# Side-chain swaps in an antibody against a Panacea domain protein

The surface this antibody Fv covers is a patch of helices and adjoining loops, mixing charged and hydrophobic side chains. It belongs to the antitoxin SocA-like Panacea domain-containing protein of Fusobacterium nucleatum.

Target: MIYNIFKRSVKNMEKILNVAEYIFKEYYRISGEYIDEMKLQKLLYFSQRESLAILNKPMFSENFEGWKYGPVSREVRTYFTPKDGITTNTEDIKSENKYIINNIILEYGSLAS

Starting design: VH: EVQLQQSGAELVKPGASVKLSCTASGFPLLNFLIHWVKQRPEKGLEWIGRIAVYKGNTKYDPKFQDKATITADTSSNTAYLQLSSLTSEDTAVYYCAGYTDDGNQYWGQGTTLTVSS VL: DIQMTQSPASLSASVGETVTITCRASGNVRGMLAWYQQKQGKSPQLLVYNANNLEDGVPSRFSGSGSGTQYSLKINSLQPEDFGSYYCQHYSQTPYTFGGGTKLEIK

Here is the predicted structure of the unmutated complex.
Amino acid sequence: MIYNIFKRSVKNMEKILNVAEYIFKEYYRISGEYIDEMKLQKLLYFSQRESLAILNKPMFSENFEGWKYGPVSREVRTYFTPKDGITTNTEDIKSENKYIINNIILEYGSLAS
Amino acid sequence: EVQLQQSGAELVKPGASVKLSCTASGFPLLNFLIHWVKQRPEKGLEWIGRIAVYKGNTKYDPKFQDKATITADTSSNTAYLQLSSLTSEDTAVYYCAGYTDDGNQYWGQGTTLTVSS
Amino acid sequence: DIQMTQSPASLSASVGETVTITCRASGNVRGMLAWYQQKQGKSPQLLVYNANNLEDGVPSRFSGSGSGTQYSLKINSLQPEDFGSYYCQHYSQTPYTFGGGTKLEIK
């Protein structure tokens, strides 16, 4: 029972590009401002840490690299453009993860800038 | 519970101005991005503009740039739409809608404006 | 400005059928597109945002899809309460224009 529940939870992890696309669209929808890549990478990192802290599981399995100016996902860097952000025509994000992400956007997004 | 309550129906003469209100309850207006939407049956829904209340900055559809002024007063938890130089084309239902900082969207009940001689 | 062309303008269907409403944008809206339901005499209600995300409390028989300039709203297993008007809206840049609407009538 517990093993099967745990395996199902890991099987249902998000893809980092889907999370990045959700942040890009949602940041604009809430704030009216386009997110830049550095802030996107920051919010991705904090979303993963928040999932680990609150849900005791990662939101996505992809890793960050330690760069001079903070953690960076190369996959996100490859697909991000300043004009289009990340648009992958991807599946919906799970509700519990949307809640975490939206709180991270508010807390660390500097919407009042 | 979060609600946006709009002011009552208005009957005004051409050439006058009117100020419609949208009061938030259950959540601070400061946390809203407030939009105003016009609806006439023949035109459907038209986006007028929005205000980011925490910054006080606005964006408008160019069609409404000289017609509409959107403001907010955080002390009364109320957003406003002022329409000037009214004509029969301004007869419509006007909605306020907002996104809160939790990502949820809320709509007011609408205010009917009738501009008649 | 980006214009939204919504079709059909009206639609009649029976309970239990599946219907699809489409919107075409005059320029790329990058999936920043919402679908609204409006029942007669009521405010619009958000169904779908960011092209394919269901708003909380919206039944799973509703789904959104599309990218770039073409988007769709699908309603599976139509119910009597689905009667009303439906609008798409993009918000990829200002102004945030609406489609012309689709009136859904259920027999």
């Amino acid at each position: 029972m517990i093993y099967n529940i745990f395996k199902r939870s890991v099987k249902n992890m998000e893809k980092i590009l889907n999370v990045a696309e959700y942040i890009f669209k949602e940041y604009y929808r809430i704030s009216g401002e386009y997110i830049d890549e550095m802030k996107l990478q920051k919010l991705l990192y904090f979303s993963q840490r928040e999932s680990l802290a609150i849900l005791n599981k990662p939101m996505f399995s992809e890793n960050f690299e330690g760069w001079k100016y903070g953690p960076v996902s190369r996959e996100v860097r490859t697909y991000f453009t300043p004009k289009d952000g990340i648009t992958t025509n991807t599946e919906d994000i799970k509700s519990e993860n949307k809640y975490i992400i939206n709180n991270i956007i508010l807390e660390y997004g500097s919407l009042a800038s | 519970e979060v609600q946006l309550q709009q002011s009552g129906a208005e009957l005004v003469k051409p050439g006058a101005s009117v100020k419609l209100s949208c009061t938030a309850s259950g959540f601070p207006l400061l946390n809203f991005l407030i939009h105003w939407v016009k609806q006439r049956p023949e035109k459907g829904l038209e986006w007028i503009g929005r205000i980011a209340v925490y910054k006080g900055n606005t964006k408008y559809d160019p069609k409404f740039q000289d017609k509409a002024t959107i403001t907010a007063d955080t002390s009364s938890n109320t957003a406003y739409l002022q329409l000037s130089s009214l004509t029969s084309e301004d007869t419509a239902v006007y909605y306020c809608a907002g996104y809160t900082d939790d990502g949820n969207q809320y709509w007011g009940q609408g205010t009917t404006l009738t501009v008649s001689s | 400005d980006i214009q939204m062309t919504q079709s059909p303008a009206s639609l009649s269907a029976s309970v239990g059928e599946t219907v699809t409403i489409t919107c075409r944008a005059s320029g790329n809206v990058r999936g920043m597109l919402a679908w609204y339901q409006q029942k007669q005499g009521k405010s619009p209600q958000l169904l779908v945002y960011n092209a394919n995300n269901l708003e909380d409390g919206v039944p799973s028989r509703f789904s959104g899809s599309g990218s770039g300039t073409q988007y769709s709203l699908k309603i599976n297993s139509l119910q009597p309460e689905d009667f009303g008007s439906y609008y798409c809206q993009h918000y990829s840049q200002t102004p945030y224009t609406f489609g012309g609407g689709t009136k859904l009538e259920i027999k």

Every structure and effect on binding described here is computed, not measured. H: and L: mark the binder's heavy and light chains, and unprefixed residues are the target's. Numbering runs sequentially along each chain. Each variant is compared with the working design, the best so far, which changes only where stated.

## H:G103→D + L:Y96→F

H:G103 in CDR-H3 hydrogen-bonds to R29 through its backbone, and L:Y96 in CDR-L3 hydrogen-bonds to Y28. What follows from adding an acid and removing a hydroxyl?

The pair is predicted to impair binding. No reliable pose emerges, and either swap could be responsible.

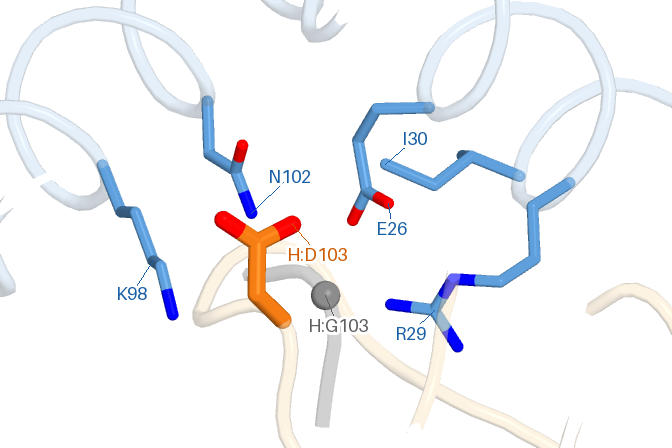
H:G103→D near E26, R29 and I30, overlaid on the earlier pose, with the old side chain gray, the new orange and target residues blue. Throughout, dashed lines are the polar contacts of just the one model drawn; a bond that most other predictions lack is treated as absent in the text.

## H:G103→E + L:G31→S

H:G103 bonds to R29, while L:G31 in CDR-L1 grazes K25. What happens when both glycines gain side chains?

The calculation disfavors the variant and cannot place it confidently. Either site may need glycine's small size or flexibility.

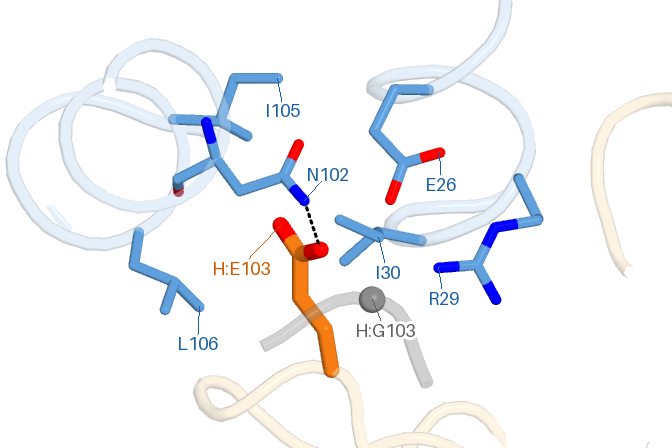
H:G103→E beside E26, R29 and I30.

## H:F32→M + L:N53→K

H:F32 in CDR-H1 has no lasting target contact, and L:N53 in CDR-L2 hydrogen-bonds to D92. How do methionine and lysine compare?

They come out behind in the prediction, with an uncertain pose. Lysine could pair with D92, but nearby K98 might repel it, or losing phenylalanine might unsettle CDR-H1.

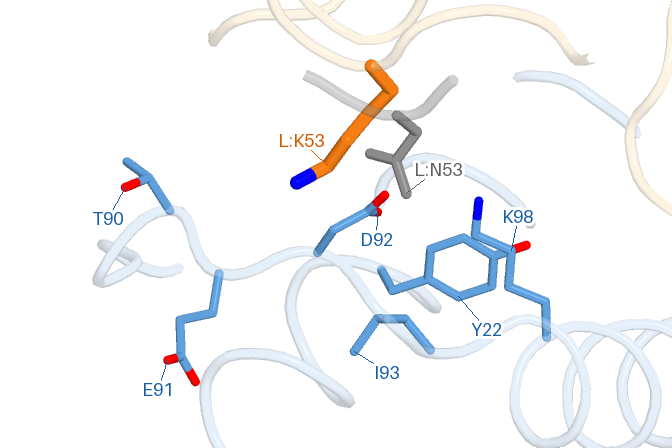
L:N53→K with D92 and K98.

## H:Y54→W

H:Y54 in CDR-H2 rests against L111 and A112. What does a larger ring do here?

The modelled interaction gets weaker. Without a dependable pose, excess bulk is only a plausible explanation.

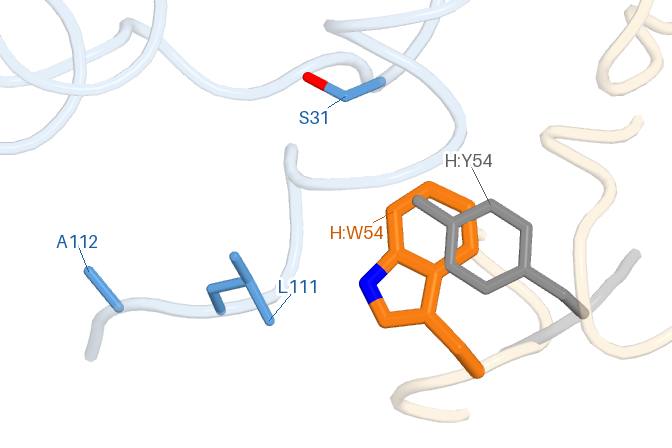
H:Y54→W beside S31, L111 and A112.

## H:D101→F

H:D101 in CDR-H3 only brushes L106. How does an aromatic ring compare with the acid?

Predicted binding is about the same, so the swap is not kept. The ring meets I30, L106 and G109 through L111, and H:R50 gains a bond to the G32 backbone. L:R30 loses Y34, however, which may offset the gains.

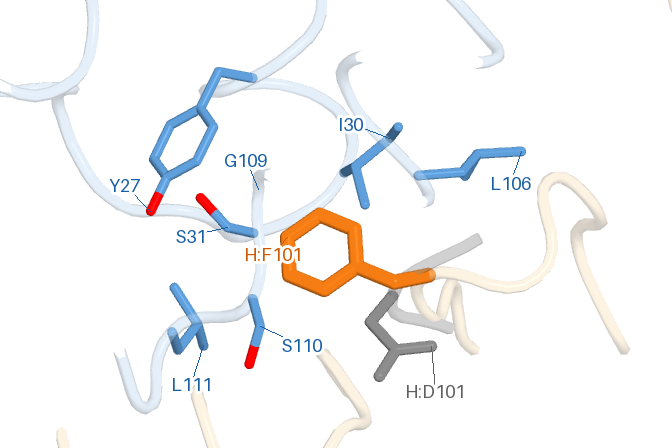
H:D101→F among I30, L106 and L111, with the old binder overlaid on the new pose.

## H:G103→Q + L:M32→Y

H:G103 bonds to R29, and L:M32 in CDR-L1 nestles against F24, K25 and Y28. What is the effect of enlarging both?

This variant is disfavored by the calculation and has no trustworthy pose. Glutamine is neutral, so negative charge cannot explain every H:G103 result, though the rigid tyrosine may also fit poorly.

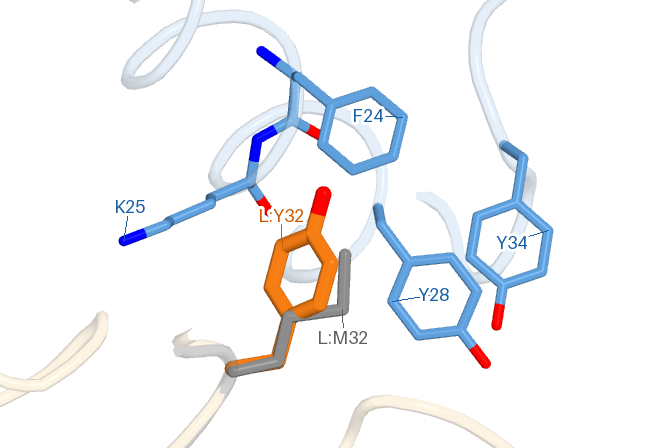
L:M32→Y near F24, K25 and Y28, overlaid on the earlier pose.

## H:Y54→D + H:K55→L

In CDR-H2, H:Y54 lies against L111 and A112, and H:K55 forms a salt bridge with E33. How do an acid and a leucine fare?

The swaps are predicted to impair binding, and the pose is unresolved. Leucine cannot form the salt bridge, and aspartate may repel E33.

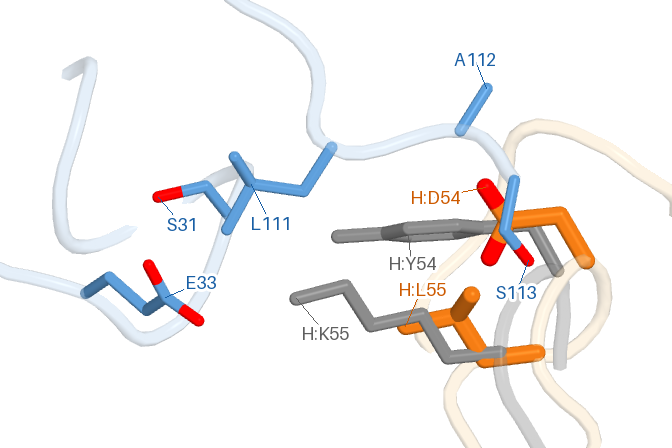
H:Y54→D + H:K55→L with E33, L111 and A112.

## H:Y99→A + L:R30→Q

H:Y99 in CDR-H3 leans on R29. L:R30 in CDR-L1 hydrogen-bonds to Y34 and the K83 backbone and touches D84 and T87. What comes of shortening both?

The modelled interaction weakens, leaving no convincing pose. Lost packing or the loss of arginine's reach and charge could be the cause.

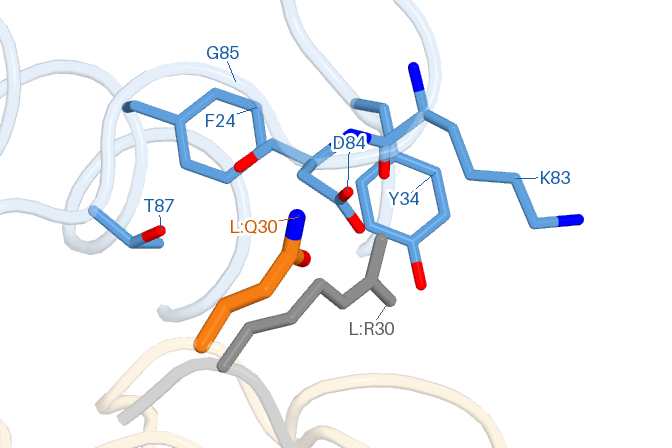
L:R30→Q near Y34, K83, D84 and T87, overlaid on the earlier pose.

## H:D102→N

H:D102 in CDR-H3 makes glancing contact with L106. What does exchanging acid for amide do?

The variant comes out far ahead in the prediction and becomes the working design. The backbone of H:N102 hydrogen-bonds to the target's N102, and L:N53 gains contact with K98. Shedding a charge beside hydrophobic L106 may let the loop settle closer.

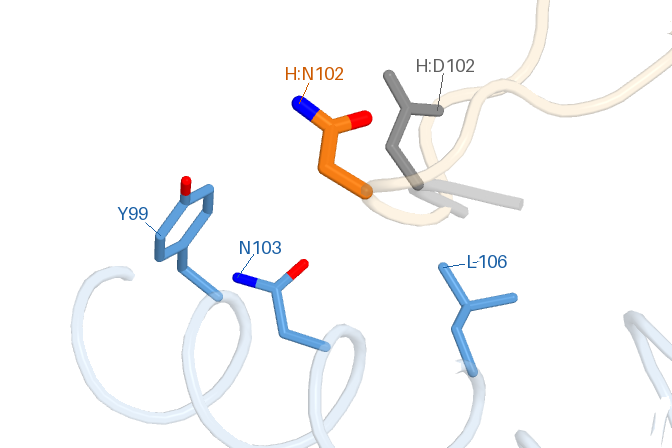
H:D102→N with the target's Y99, N103 and L106.

## L:Y96→W

L:Y96 both presses against Y28 and hydrogen-bonds to it. How does tryptophan compare?

It is strongly disfavored by the calculation. No reliable pose is found, but the wider ring may not fit beside Y28.

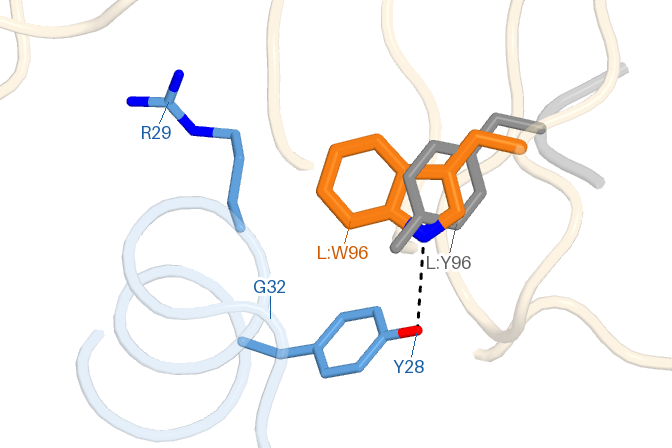
L:Y96→W beside Y28, R29 and G32.

## H:N31→D + L:G31→N

H:N31 in CDR-H1 skims L111 and A112, and L:G31 skims K25. What happens with an acid and an amide at these sites?

The modelled interaction gets much weaker, and the placement is uncertain. Such light contacts do not explain the drop, though charge near L111 or a distorted CDR-L1 might.

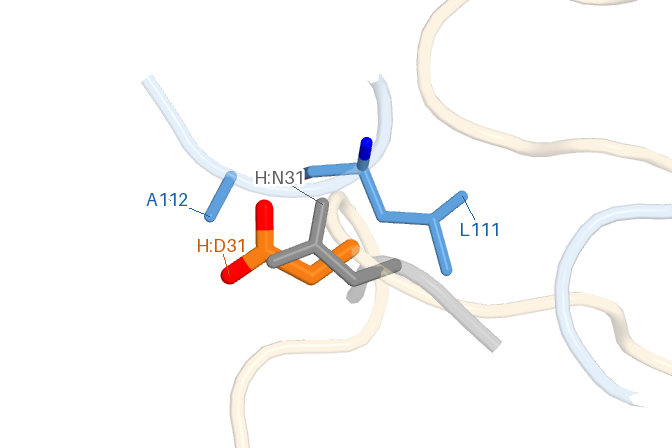
H:N31→D near L111 and A112.

## H:Y99→T + H:D101→F

H:Y99 now touches R29 and I30, while H:D101 grazes N103 and L106. What do threonine and phenylalanine do together?

They are predicted to improve binding, and both join the working design. H:T99 keeps contact with I30, and H:F101 covers L106 and L111. H:R50 bonds to the G32 backbone and H:N57 to E33, while L:Y49 loses a bond to Y22 and L:N53 leaves K98.

Better hydrophobic coverage is a likely reason. Yet phenylalanine alone made no difference in the starting design, so neither swap earns separate credit.

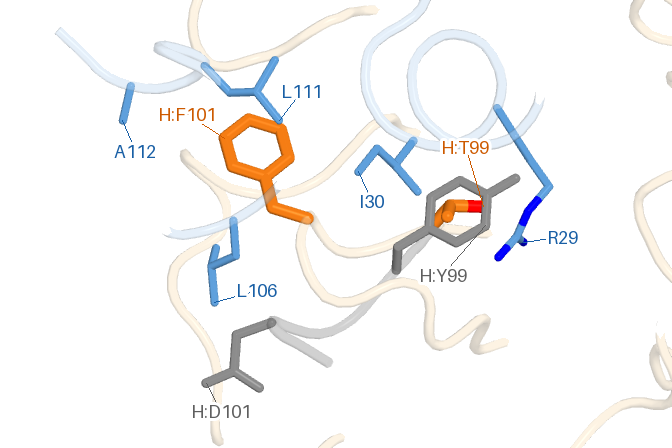
H:Y99→T + H:D101→F near R29, I30, L106 and L111, with the old binder overlaid on the new pose.

## H:Y54→S + L:Q93→E

H:Y54 rests on L111, and L:Q93 in CDR-L3 brushes Y28 and Y34. How do serine and glutamate fare?

The prediction is essentially level, and neither is kept. H:S54 bonds to the L111 backbone and touches A112, perhaps compensating for the ring. L:E93 stays peripheral, and H:N57 loses its bond to E33.

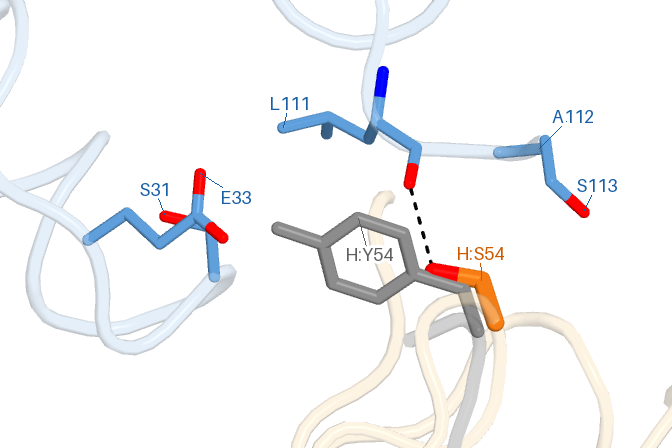
H:Y54→S with L111 and A112.

## L:Y91→H + L:Y96→F

In CDR-L3, L:Y91 lies against R29, and L:Y96 touches and bonds to Y28. What follows when other rings replace both tyrosines?

The calculation shows no clear preference, so the tyrosines stay. Both new rings keep their packing partners, suggesting that ring contact matters more than the lost bond to Y28. Elsewhere, H:Y54 gains S31 and H:L33 loses I30.

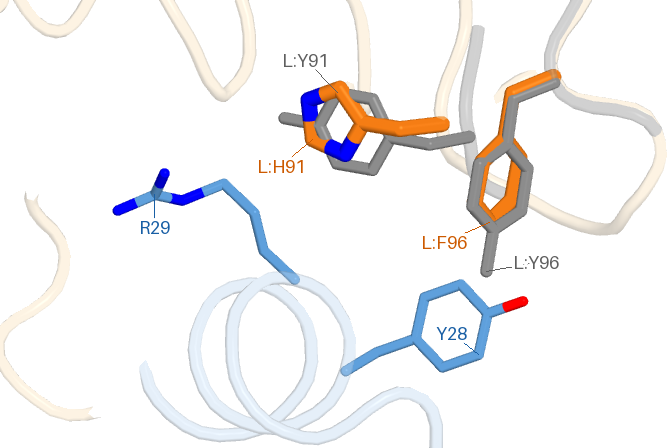
L:Y91→H + L:Y96→F beside Y28 and R29.

## H:N57→S

H:N57 in CDR-H2 hydrogen-bonds to E33. What does a shorter polar side chain change?

Modelled binding holds roughly steady, and asparagine stays. Serine makes no lasting target contact, while L:R30 picks up D84. The bond to E33 seems dispensable, perhaps because H:K55 still pairs with that acid.

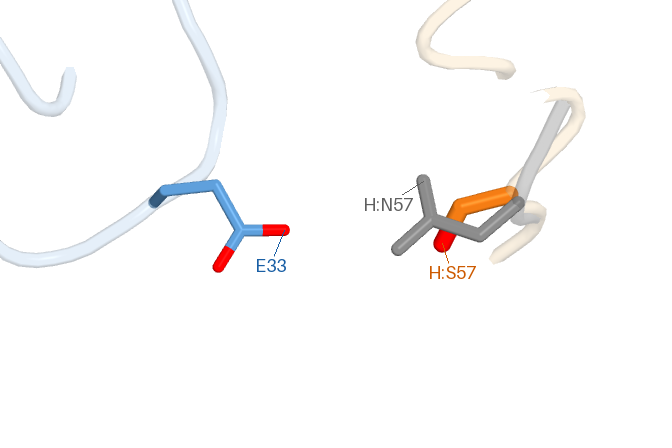
H:N57→S near E33.

## H:T100→I + H:F101→M

In CDR-H3, H:T100 grazes I30, and H:F101 spans L106 and L111. How do two aliphatic side chains compare?

The variant comes out behind in the prediction. H:I100 still only grazes I30, and H:M101 keeps L106 but loses L111. Reduced coverage may outweigh the polar contacts gained elsewhere, including a salt bridge from L:R30 to D84, though neither swap is isolated.

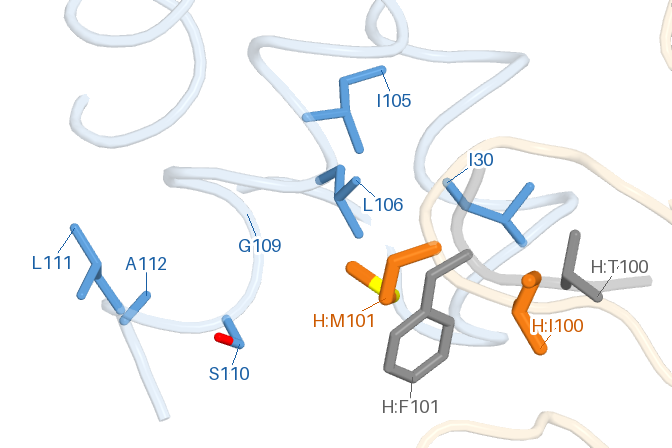
H:T100→I + H:F101→M among I30, L106 and L111.

## H:Y54→F + L:T94→S

H:Y54 contacts L111, and L:T94 in CDR-L3 lightly touches Y28. What is the effect of trimming a hydroxyl and a methyl?

Predicted binding hardly moves, and the swaps are set aside. H:F54 shifts to A112 and S113, perhaps trading one contact for another, while L:S94 remains marginal. H:L33 loses I30 and S31, and H:N57 loses E33.

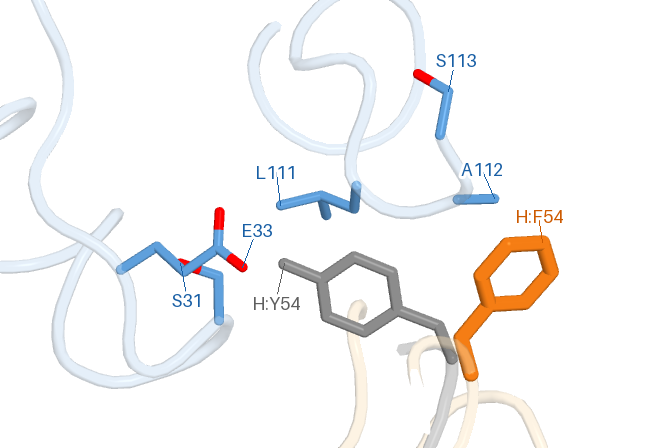
H:Y54→F beside L111, A112 and S113.

## The resulting design

The best design carries H:Y99→T + H:D101→F + H:D102→N. It comes out far ahead of the start in the prediction, with a moderately confident interface.

Final design: VH: EVQLQQSGAELVKPGASVKLSCTASGFPLLNFLIHWVKQRPEKGLEWIGRIAVYKGNTKYDPKFQDKATITADTSSNTAYLQLSSLTSEDTAVYYCAGTTFNGNQYWGQGTTLTVSS VL: DIQMTQSPASLSASVGETVTITCRASGNVRGMLAWYQQKQGKSPQLLVYNANNLEDGVPSRFSGSGSGTQYSLKINSLQPEDFGSYYCQHYSQTPYTFGGGTKLEIK

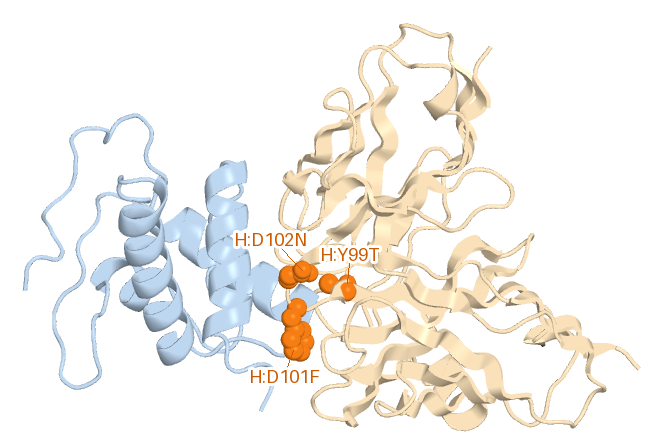
The final complex, with the target pale blue, the binder pale orange and the changed side chains as orange spheres.

## What this target wants from a binder

The predictions favor a CDR-H3 with fewer acids facing I30, L106 and L111. Neutral asparagine at H:102 is the clearest single gain, and threonine at H:99 with phenylalanine at H:101 adds to it.

The modelled interface also rests on H:G103's backbone bond to R29, positive H:K55 at E33, long, basic L:R30 at Y34 and K83, and flexible L:M32 against F24, K25 and Y28. Rings at L:91 and L:96 cover R29 and Y28. There is latitude for serine at H:57 and, in the pairs tried, serine or phenylalanine at H:54.

The calculation argues against tryptophan at H:54 or L:96, and against H:T100→I + H:F101→M. It also disfavors every variant replacing H:G103, H:K55, L:R30, L:G31 or L:M32, although those swaps always came paired, leaving their individual costs uncertain.